Nanobody mutations at the surface of a SinR family protein

Target, a SinR family protein: MNTILIGYDLNKKGQNYETLISEIKKLGTWWHCLDSTWLIKSNATPVSILEKLKQFIDSNDELFITQIYNNSAWIGFNKECSDWLRQNL

Starting nanobody, numbered sequentially along the chain: EVKLVESGGGLVQPGGSLRLSCAASGSTSSIYDMGWYRQTPGKQRDLVADIDRSGSTIYGDSVKGRFTISRDNTKNTVYLQMNSLKPEDTAVYYCYGYKRGAPQYWGQGTQVTVSS

Structure prediction before any mutation:
């Protein structure tokens, strides 16, 4: 089970945003301790996730998807968010 | 910190119904989303249903039309009405909650078994 980062900038708020979030929640269990970034647990590839999610964004929106690993660093999160990262990266 | 306790699981025949409940306690102010995932052995947890504070719902494709999620914000409780149950609905059902700035909080799970 891999940890996948999904980051986005949505330039026209509200239009496709609710549908995009719904589809992200369907990908697996998730971590959402940042406003525009989700970490999910999934065996799907970043390319396959992009193909699914791109249907729900506009041409002005940005979407970045990558697998992440234990070579990571973070600061400023509460204990619960940090513990999740320690256990899942 | 949020504690979630599920109830209502059990054994039911195909075509039957069950109603699950999940009560949240602890630091429950600002719980934004609540809902249910389910897990069969060897698989990851899959979304069953999600409901936000406004009452907006999301359903997994395999349960849409048969399951109904509802929420009582005054009791910090979420309910899952499961109708027309099938053997493939057999799983451990986990309640979850989400507060902004936290990972998903999980209950201990309740077993639902659909068998004749």
């Amino acid at each position: 089970m891999n940890t996948i980062l999904i980051g986005y900038d949505l330039n026209k708020k509200g239009q496709n945003y609710e549908t995009l979030i719904s589809e992200i929640k369907k990908l697996g269990t998730w971590w959402h301790c940042l406003d525009s970034t989700w970490l999910i647990k999934s065996n799907a590839t970043p390319v396959s996730i992009l193909e699914k999610l791109k249907q729900f964004i506009d041409s002005n929106d940005e979407l970045f998807i990558t697998q992440i690993y234990n070579n990571s660093a973070w600061i400023g999160f509460n204990k619960e968010c940090s513990d999740w990262l320690r256990q899942n990266l | 910190e949020v504690k979630l306790v599920e109830s209502g699981g059990g054994l039911v025949q195909p075509g039957g119904s069950l109603r699950l409940s999940c009560a949240a306690s602890g630091s429950t102010s600002s719980i934004y989303d609540m809902g249910w995932y389910r897990q069969t052995p060897g698989k990851q947890r899959d979304l069953v249903a999600d409901i936000d504070r406004s009452g907006s719902t999301i359903y997994g494709d395999s349960v849409k039309g048969r399951f109904t999620i509802s929420r009582d914000n005054t009791k910090n409780t979420v309910y899952l009405q499961m109708n027309s149950l099938k053997p493939e609905d057999t799983a451990v059902y986990y309640c979850y909650g989400y507060k902004r700035g936290a990972p998903q909080y999980w209950g201990q799970g309740t077993q639902v078994t659909v068998s004749s």

All structures and binding effects here are computed, and only experiments could confirm them.

With the starting nanobody as the template, what do Asp50Tyr and Tyr59Leu in CDR2 do alongside Arg100Lys in CDR3?

Prediction: The mutant binds far worse, with no reliable docking. In the template, Asp50 forms a salt bridge with target Lys25, Arg100 forms one with target Asp35, and Tyr59 only grazes target Lys26. Replacing a small acid with a bulky, neutral ring could be costly beside a lysine, but the three mutations cannot be judged separately.

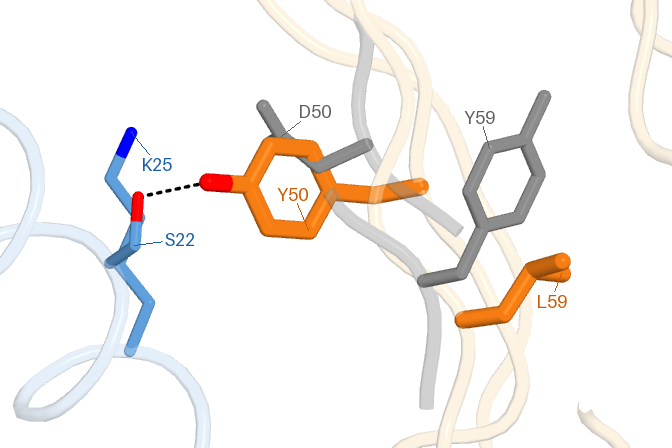
Asp50Tyr and Tyr59Leu with target Ser22 and Lys25, showing old side chains in gray, new ones in orange and target residues in blue. Each close-up shows one of several predicted models, with close polar atoms joined by dashes; only those that persist from model to model count as bonds in the text.

How does the template respond to Ile58Val in CDR2 with Tyr98Phe in CDR3?

Prediction: Binding is far worse, and no dependable pose emerges. Ile58 rests against target Ser22, while Tyr98 lies against target Trp30 and His32 and hydrogen-bonds to the histidine's side chain and backbone. The mutations remove only a methyl group and a hydroxyl, so even conservative changes can matter in combination.

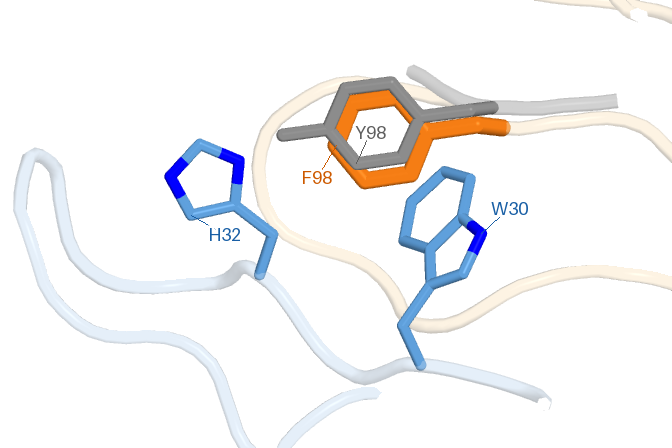
Tyr98Phe with target Trp30 and His32.

What if Tyr98Phe is paired with Tyr105Asn, also in CDR3?

Prediction: This mutant binds worse. Phe98 still meets target Trp30 and His32 but has no hydroxyl for hydrogen bonding. Tyr105 both packs against target Glu80 and hydrogen-bonds to it, whereas the shorter Asn105 hardly reaches it. Either loss could contribute. Since Phe98 docks here, it probably does not explain the previous result alone.

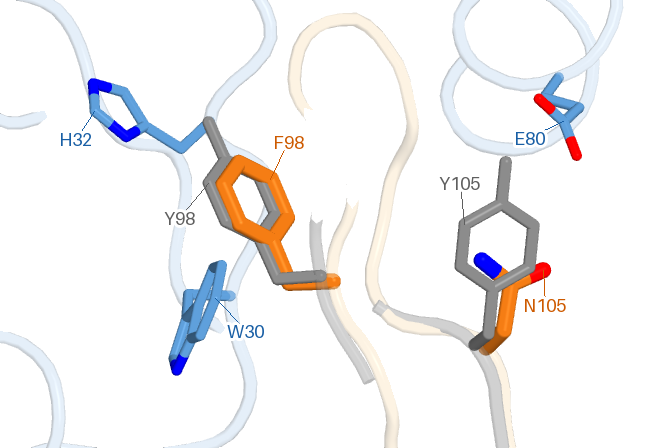
Tyr98Phe and Tyr105Asn with target Trp30, His32 and Glu80.

What follows from Asp33Tyr in CDR1 together with Tyr98Gly and Tyr105Arg?

Prediction: The mutant binds far worse and has no trustworthy placement. Tyrosine cannot replace the salt bridge from Asp33 to target Lys25, and glycine leaves no ring to meet target Trp30 and His32. Arginine could in principle pair with target Glu80, but any such benefit is not enough to rescue this combination.

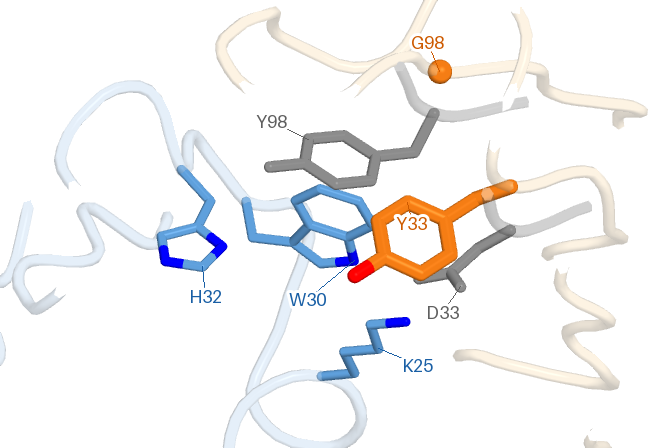
Asp33Tyr and Tyr98Gly with target Lys25, Trp30 and His32.

What is the effect of Gly101Ser alone, in CDR3?

Prediction: It binds worse. Both glycine and serine make a backbone hydrogen bond to target Asn78, so the contacts do not explain the drop. The loop may need glycine's conformational freedom, or have little room for a side chain.

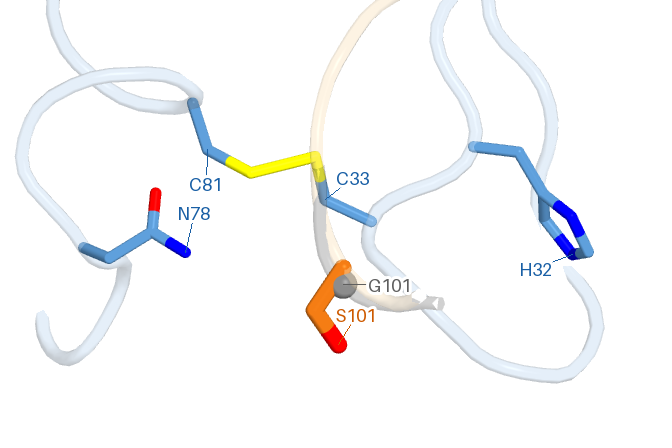
Gly101Ser with target His32, Cys33, Asn78 and Cys81.

How does Tyr98Trp fare on its own?

Prediction: The mutant binds better and becomes the template. Trp98 keeps the packing against target Trp30 and His32 but gives up tyrosine's hydrogen bonds to His32. The nanobody's Glu1 also comes near the like-charged target Glu80. The broader indole ring presumably covers this aromatic patch well enough to outweigh both, which suggests that those hydrogen bonds are dispensable.

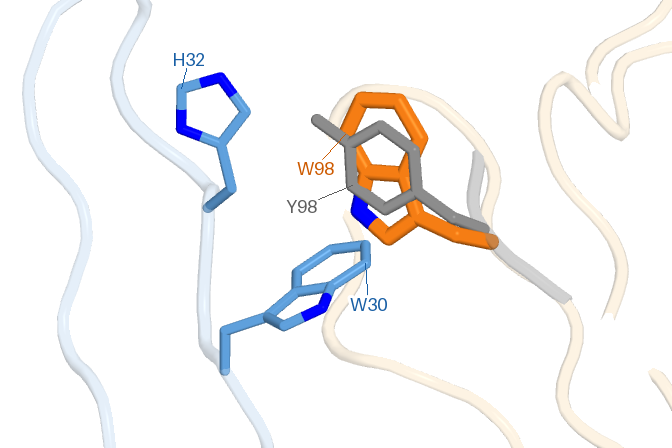
Tyr98Trp with target Trp30 and His32.

What happens when CDR3 takes Tyr96His, Gly101His and Tyr105Pro?

Prediction: Binding is far worse, with no convincing pose. Histidine offers a smaller, more polar ring where Tyr96 meets target Trp30, and adds bulk where Gly101 bonds to target Asn78. Proline constrains the backbone and cannot reproduce the hydrogen bond from Tyr105 to target Glu80. Any of these could be responsible.

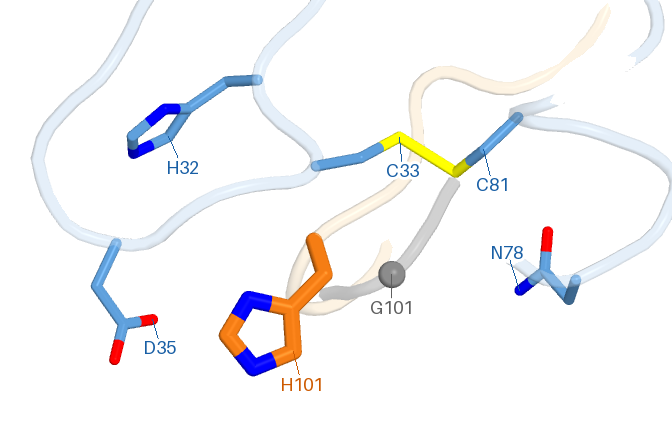
Gly101His, overlaid on the template's pose, with target His32, Cys33, Asp35, Asn78 and Cys81.

What do Ala102Tyr and Gln104Met do together in CDR3?

Prediction: This pair binds better, and both mutations enter the template. Ala102 only brushes target His32, Cys33, Glu80 and Cys81, while Tyr102 settles against target Asn78 and Glu80. Met104 gives up glutamine's hydrogen bond to the backbone of target Trp30, but keeps the packing there and extends it to target Thr29. The nanobody's Glu1 also no longer sits near target Glu80. Fuller surface contact plausibly explains the gain, though neither mutation can be credited alone.

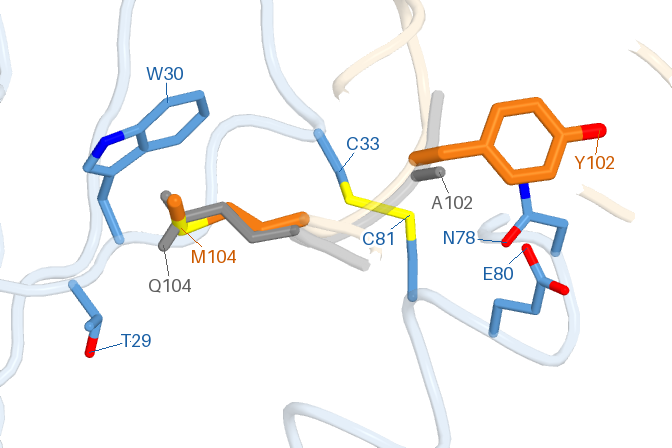
Ala102Tyr and Gln104Met with target Thr29, Trp30, Cys33, Asn78, Glu80 and Cys81.

Does Arg53Ile in CDR2 change the picture?

Prediction: Binding is about the same, and the template keeps Arg53. Neither residue makes lasting contact with the target, which is probably why exchanging a charge for a hydrophobic group matters so little.

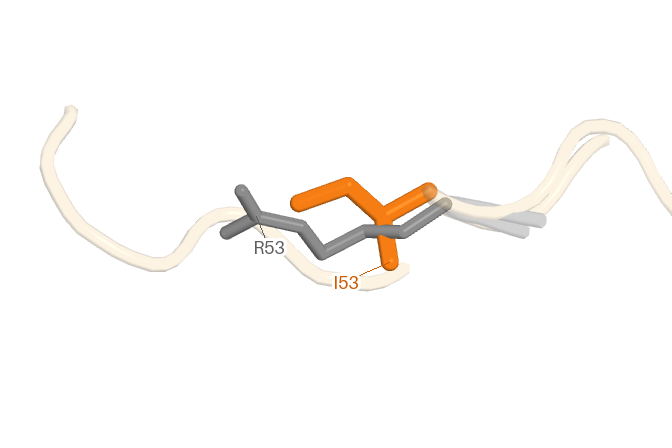
Arg53Ile, with no target residue near enough to draw.

What about Tyr32Ile in CDR1 with Tyr59Trp?

Prediction: The mutant binds much as the template does and is not adopted. Position 32 has no consistent target partner before or after, and Trp59 merely skims target Lys26, as Tyr59 does. Both appear to lie outside the core of the interface.

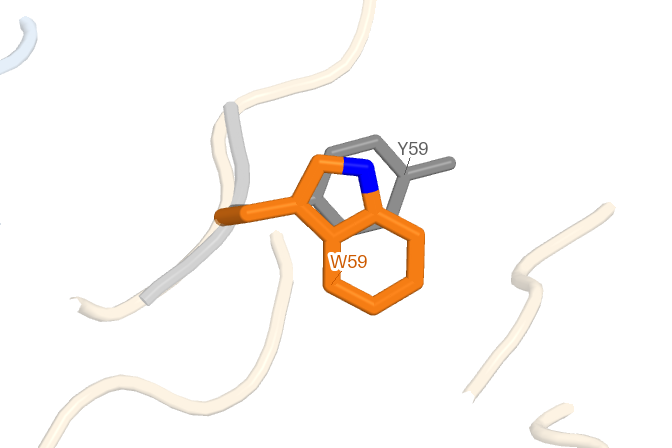
Tyr59Trp, with no target residue within drawing range.

How do Tyr96Leu and Arg100Lys behave as a pair?

Prediction: They bind far worse, leaving the pose uncertain. Leucine removes the aromatic ring that Tyr96 sets against target Trp30. Lysine preserves the charge of Arg100, which in this template only just reaches target Asp35. That makes position 96 the likelier cause, although the pair does not prove it.

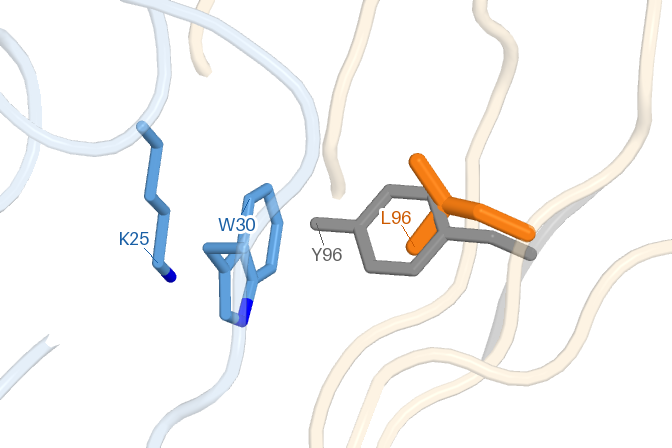
Tyr96Leu with target Lys25 and Trp30.

What does Tyr59Val do by itself?

Prediction: Binding is essentially unchanged, and Tyr59 stays. The small, branched valine has the same marginal contact with target Lys26 as tyrosine, so the ring seems to contribute little.

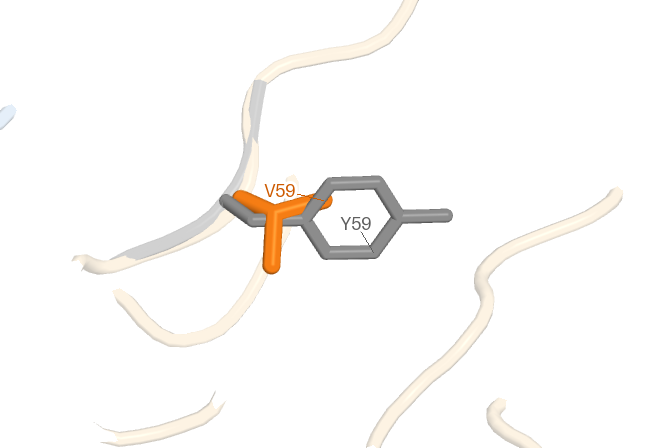
Tyr59Val, with no target residue close enough to show.

What comes of Ser30Gly in CDR1?

Prediction: The mutant binds about as well as the template, which is retained. Neither serine nor glycine engages the target steadily, so removing this side chain has no evident cost.

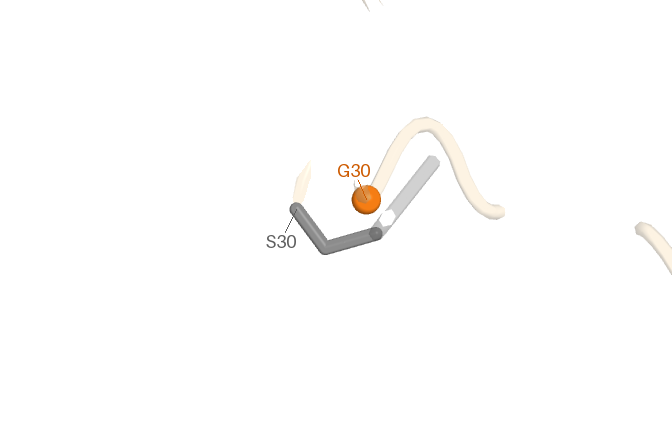
Ser30Gly, with no target residue near enough to include.

How does Tyr59Trp perform without a partner mutation?

Prediction: Binding is about level, so the template stands. Trp59 again just grazes target Lys26. The nanobody's framework residue Leu47 loses its packing against target Lys25 and Lys26, without a clear effect on the outcome.

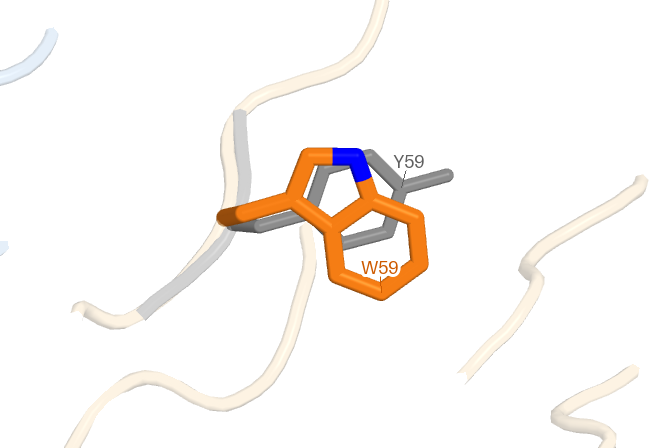
Tyr59Trp alone, with no target residue close enough to draw.

What results from combining Asp33Glu, Asp50Val and Gly101Met?

Prediction: The mutant binds far worse and finds no reliable pose. Both aspartates form salt bridges with target Lys25. Glutamate keeps the charge but changes its reach, and valine removes it. Methionine adds bulk where even serine is unfavorable, so the loss cannot be assigned to the acidic positions alone.

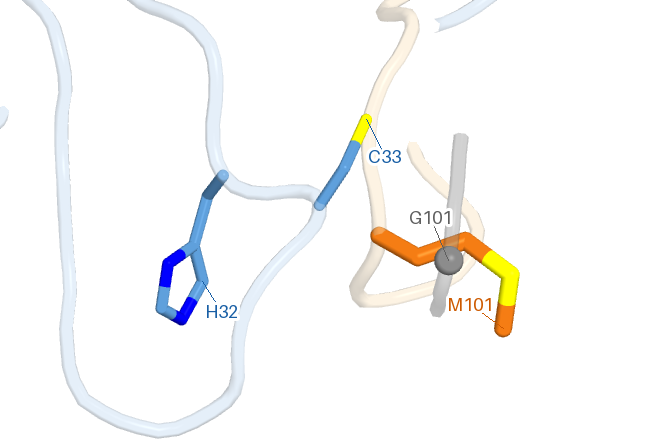
Gly101Met, superimposed on the template's pose, with target His32 and Cys33.

What happens when Ser30Gly and Tyr59Trp are joined by Ile58Ser?

Prediction: The mutant binds better, and all three mutations pass into the template. Ser58 keeps isoleucine's contact with target Ser22 and adds a hydrogen bond, matching a polar side chain to a polar partner. Gly30 remains out of steady contact, and Trp59 still only skims target Lys26. Since each of those two is neutral alone, Ile58Ser is the likely source of the gain, though it may depend on them.

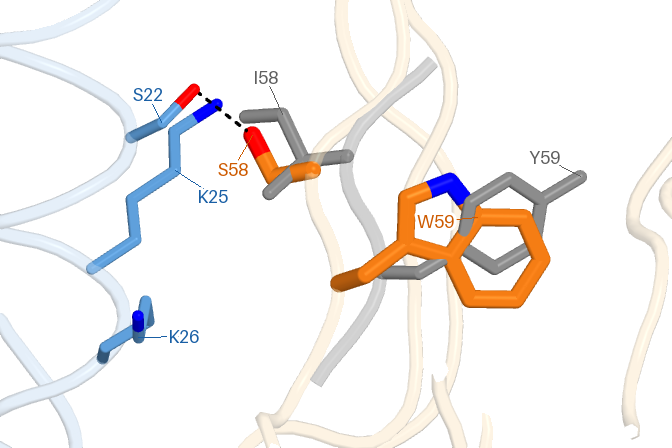
Ile58Ser and Tyr59Trp with target Ser22, Lys25 and Lys26.

What is the effect of Tyr96Trp alone?

Prediction: Binding is far worse, with no credible docking, and Tyr96 stays. Tyrosine lies against target Trp30, and the larger indole may not fit the same space. Mutants carrying histidine or leucine here also fare poorly, which suggests a need for tyrosine's particular shape.

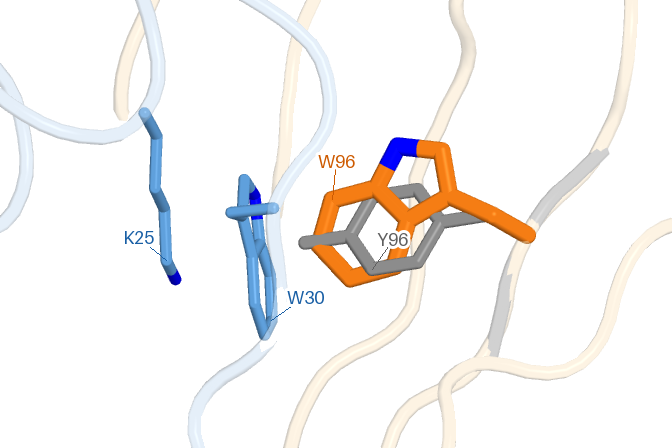
Tyr96Trp, placed on the template's pose, with target Lys25 and Trp30.

The best design overall carries Ser30Gly, Ile58Ser, Tyr59Trp, Tyr98Trp, Ala102Tyr and Gln104Met. It has a confidently modelled interface and is predicted to bind far better than the starting nanobody.

Final nanobody: EVKLVESGGGLVQPGGSLRLSCAASGSTSGIYDMGWYRQTPGKQRDLVADIDRSGSTSWGDSVKGRFTISRDNTKNTVYLQMNSLKPEDTAVYYCYGWKRGYPMYWGQGTQVTVSS

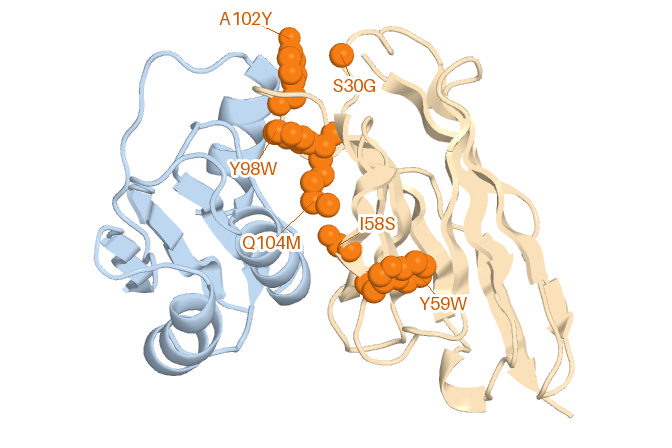
The final complex, with the target in pale blue, the nanobody in pale orange and side chains that differ from the start as orange spheres.

The predictions favor a binder that covers target Thr29, Trp30 and His32 with well-fitted aromatic and hydrophobic side chains: tyrosine at 96, tryptophan at 98 and methionine at 104, supported by framework Tyr37, Arg45 and Trp106. Around target Asn78, Glu80, Cys81 and Trp84, they favor a CDR3 with Gly101 for its backbone hydrogen bond, Tyr102 and Pro103 for packing, and Tyr105 for both packing and hydrogen bonding.

On the target's helix bearing Ser22, Lys25 and Lys26, the favored partners are mostly polar. The binder's Asp33 and Asp50 pair with target Lys25, its Asp61 pairs with target Lys26, and a small hydroxyl side chain at 58 suits target Ser22. Binder positions 30, 32, 53 and 59 appear tolerant of the substitutions tried.

The predictions argue against replacing Tyr96 or adding a side chain at 101. Removing the acids at 33 and 50, shrinking the ring at 98 and replacing Tyr105 also look unfavorable, though that evidence comes only from combined mutations.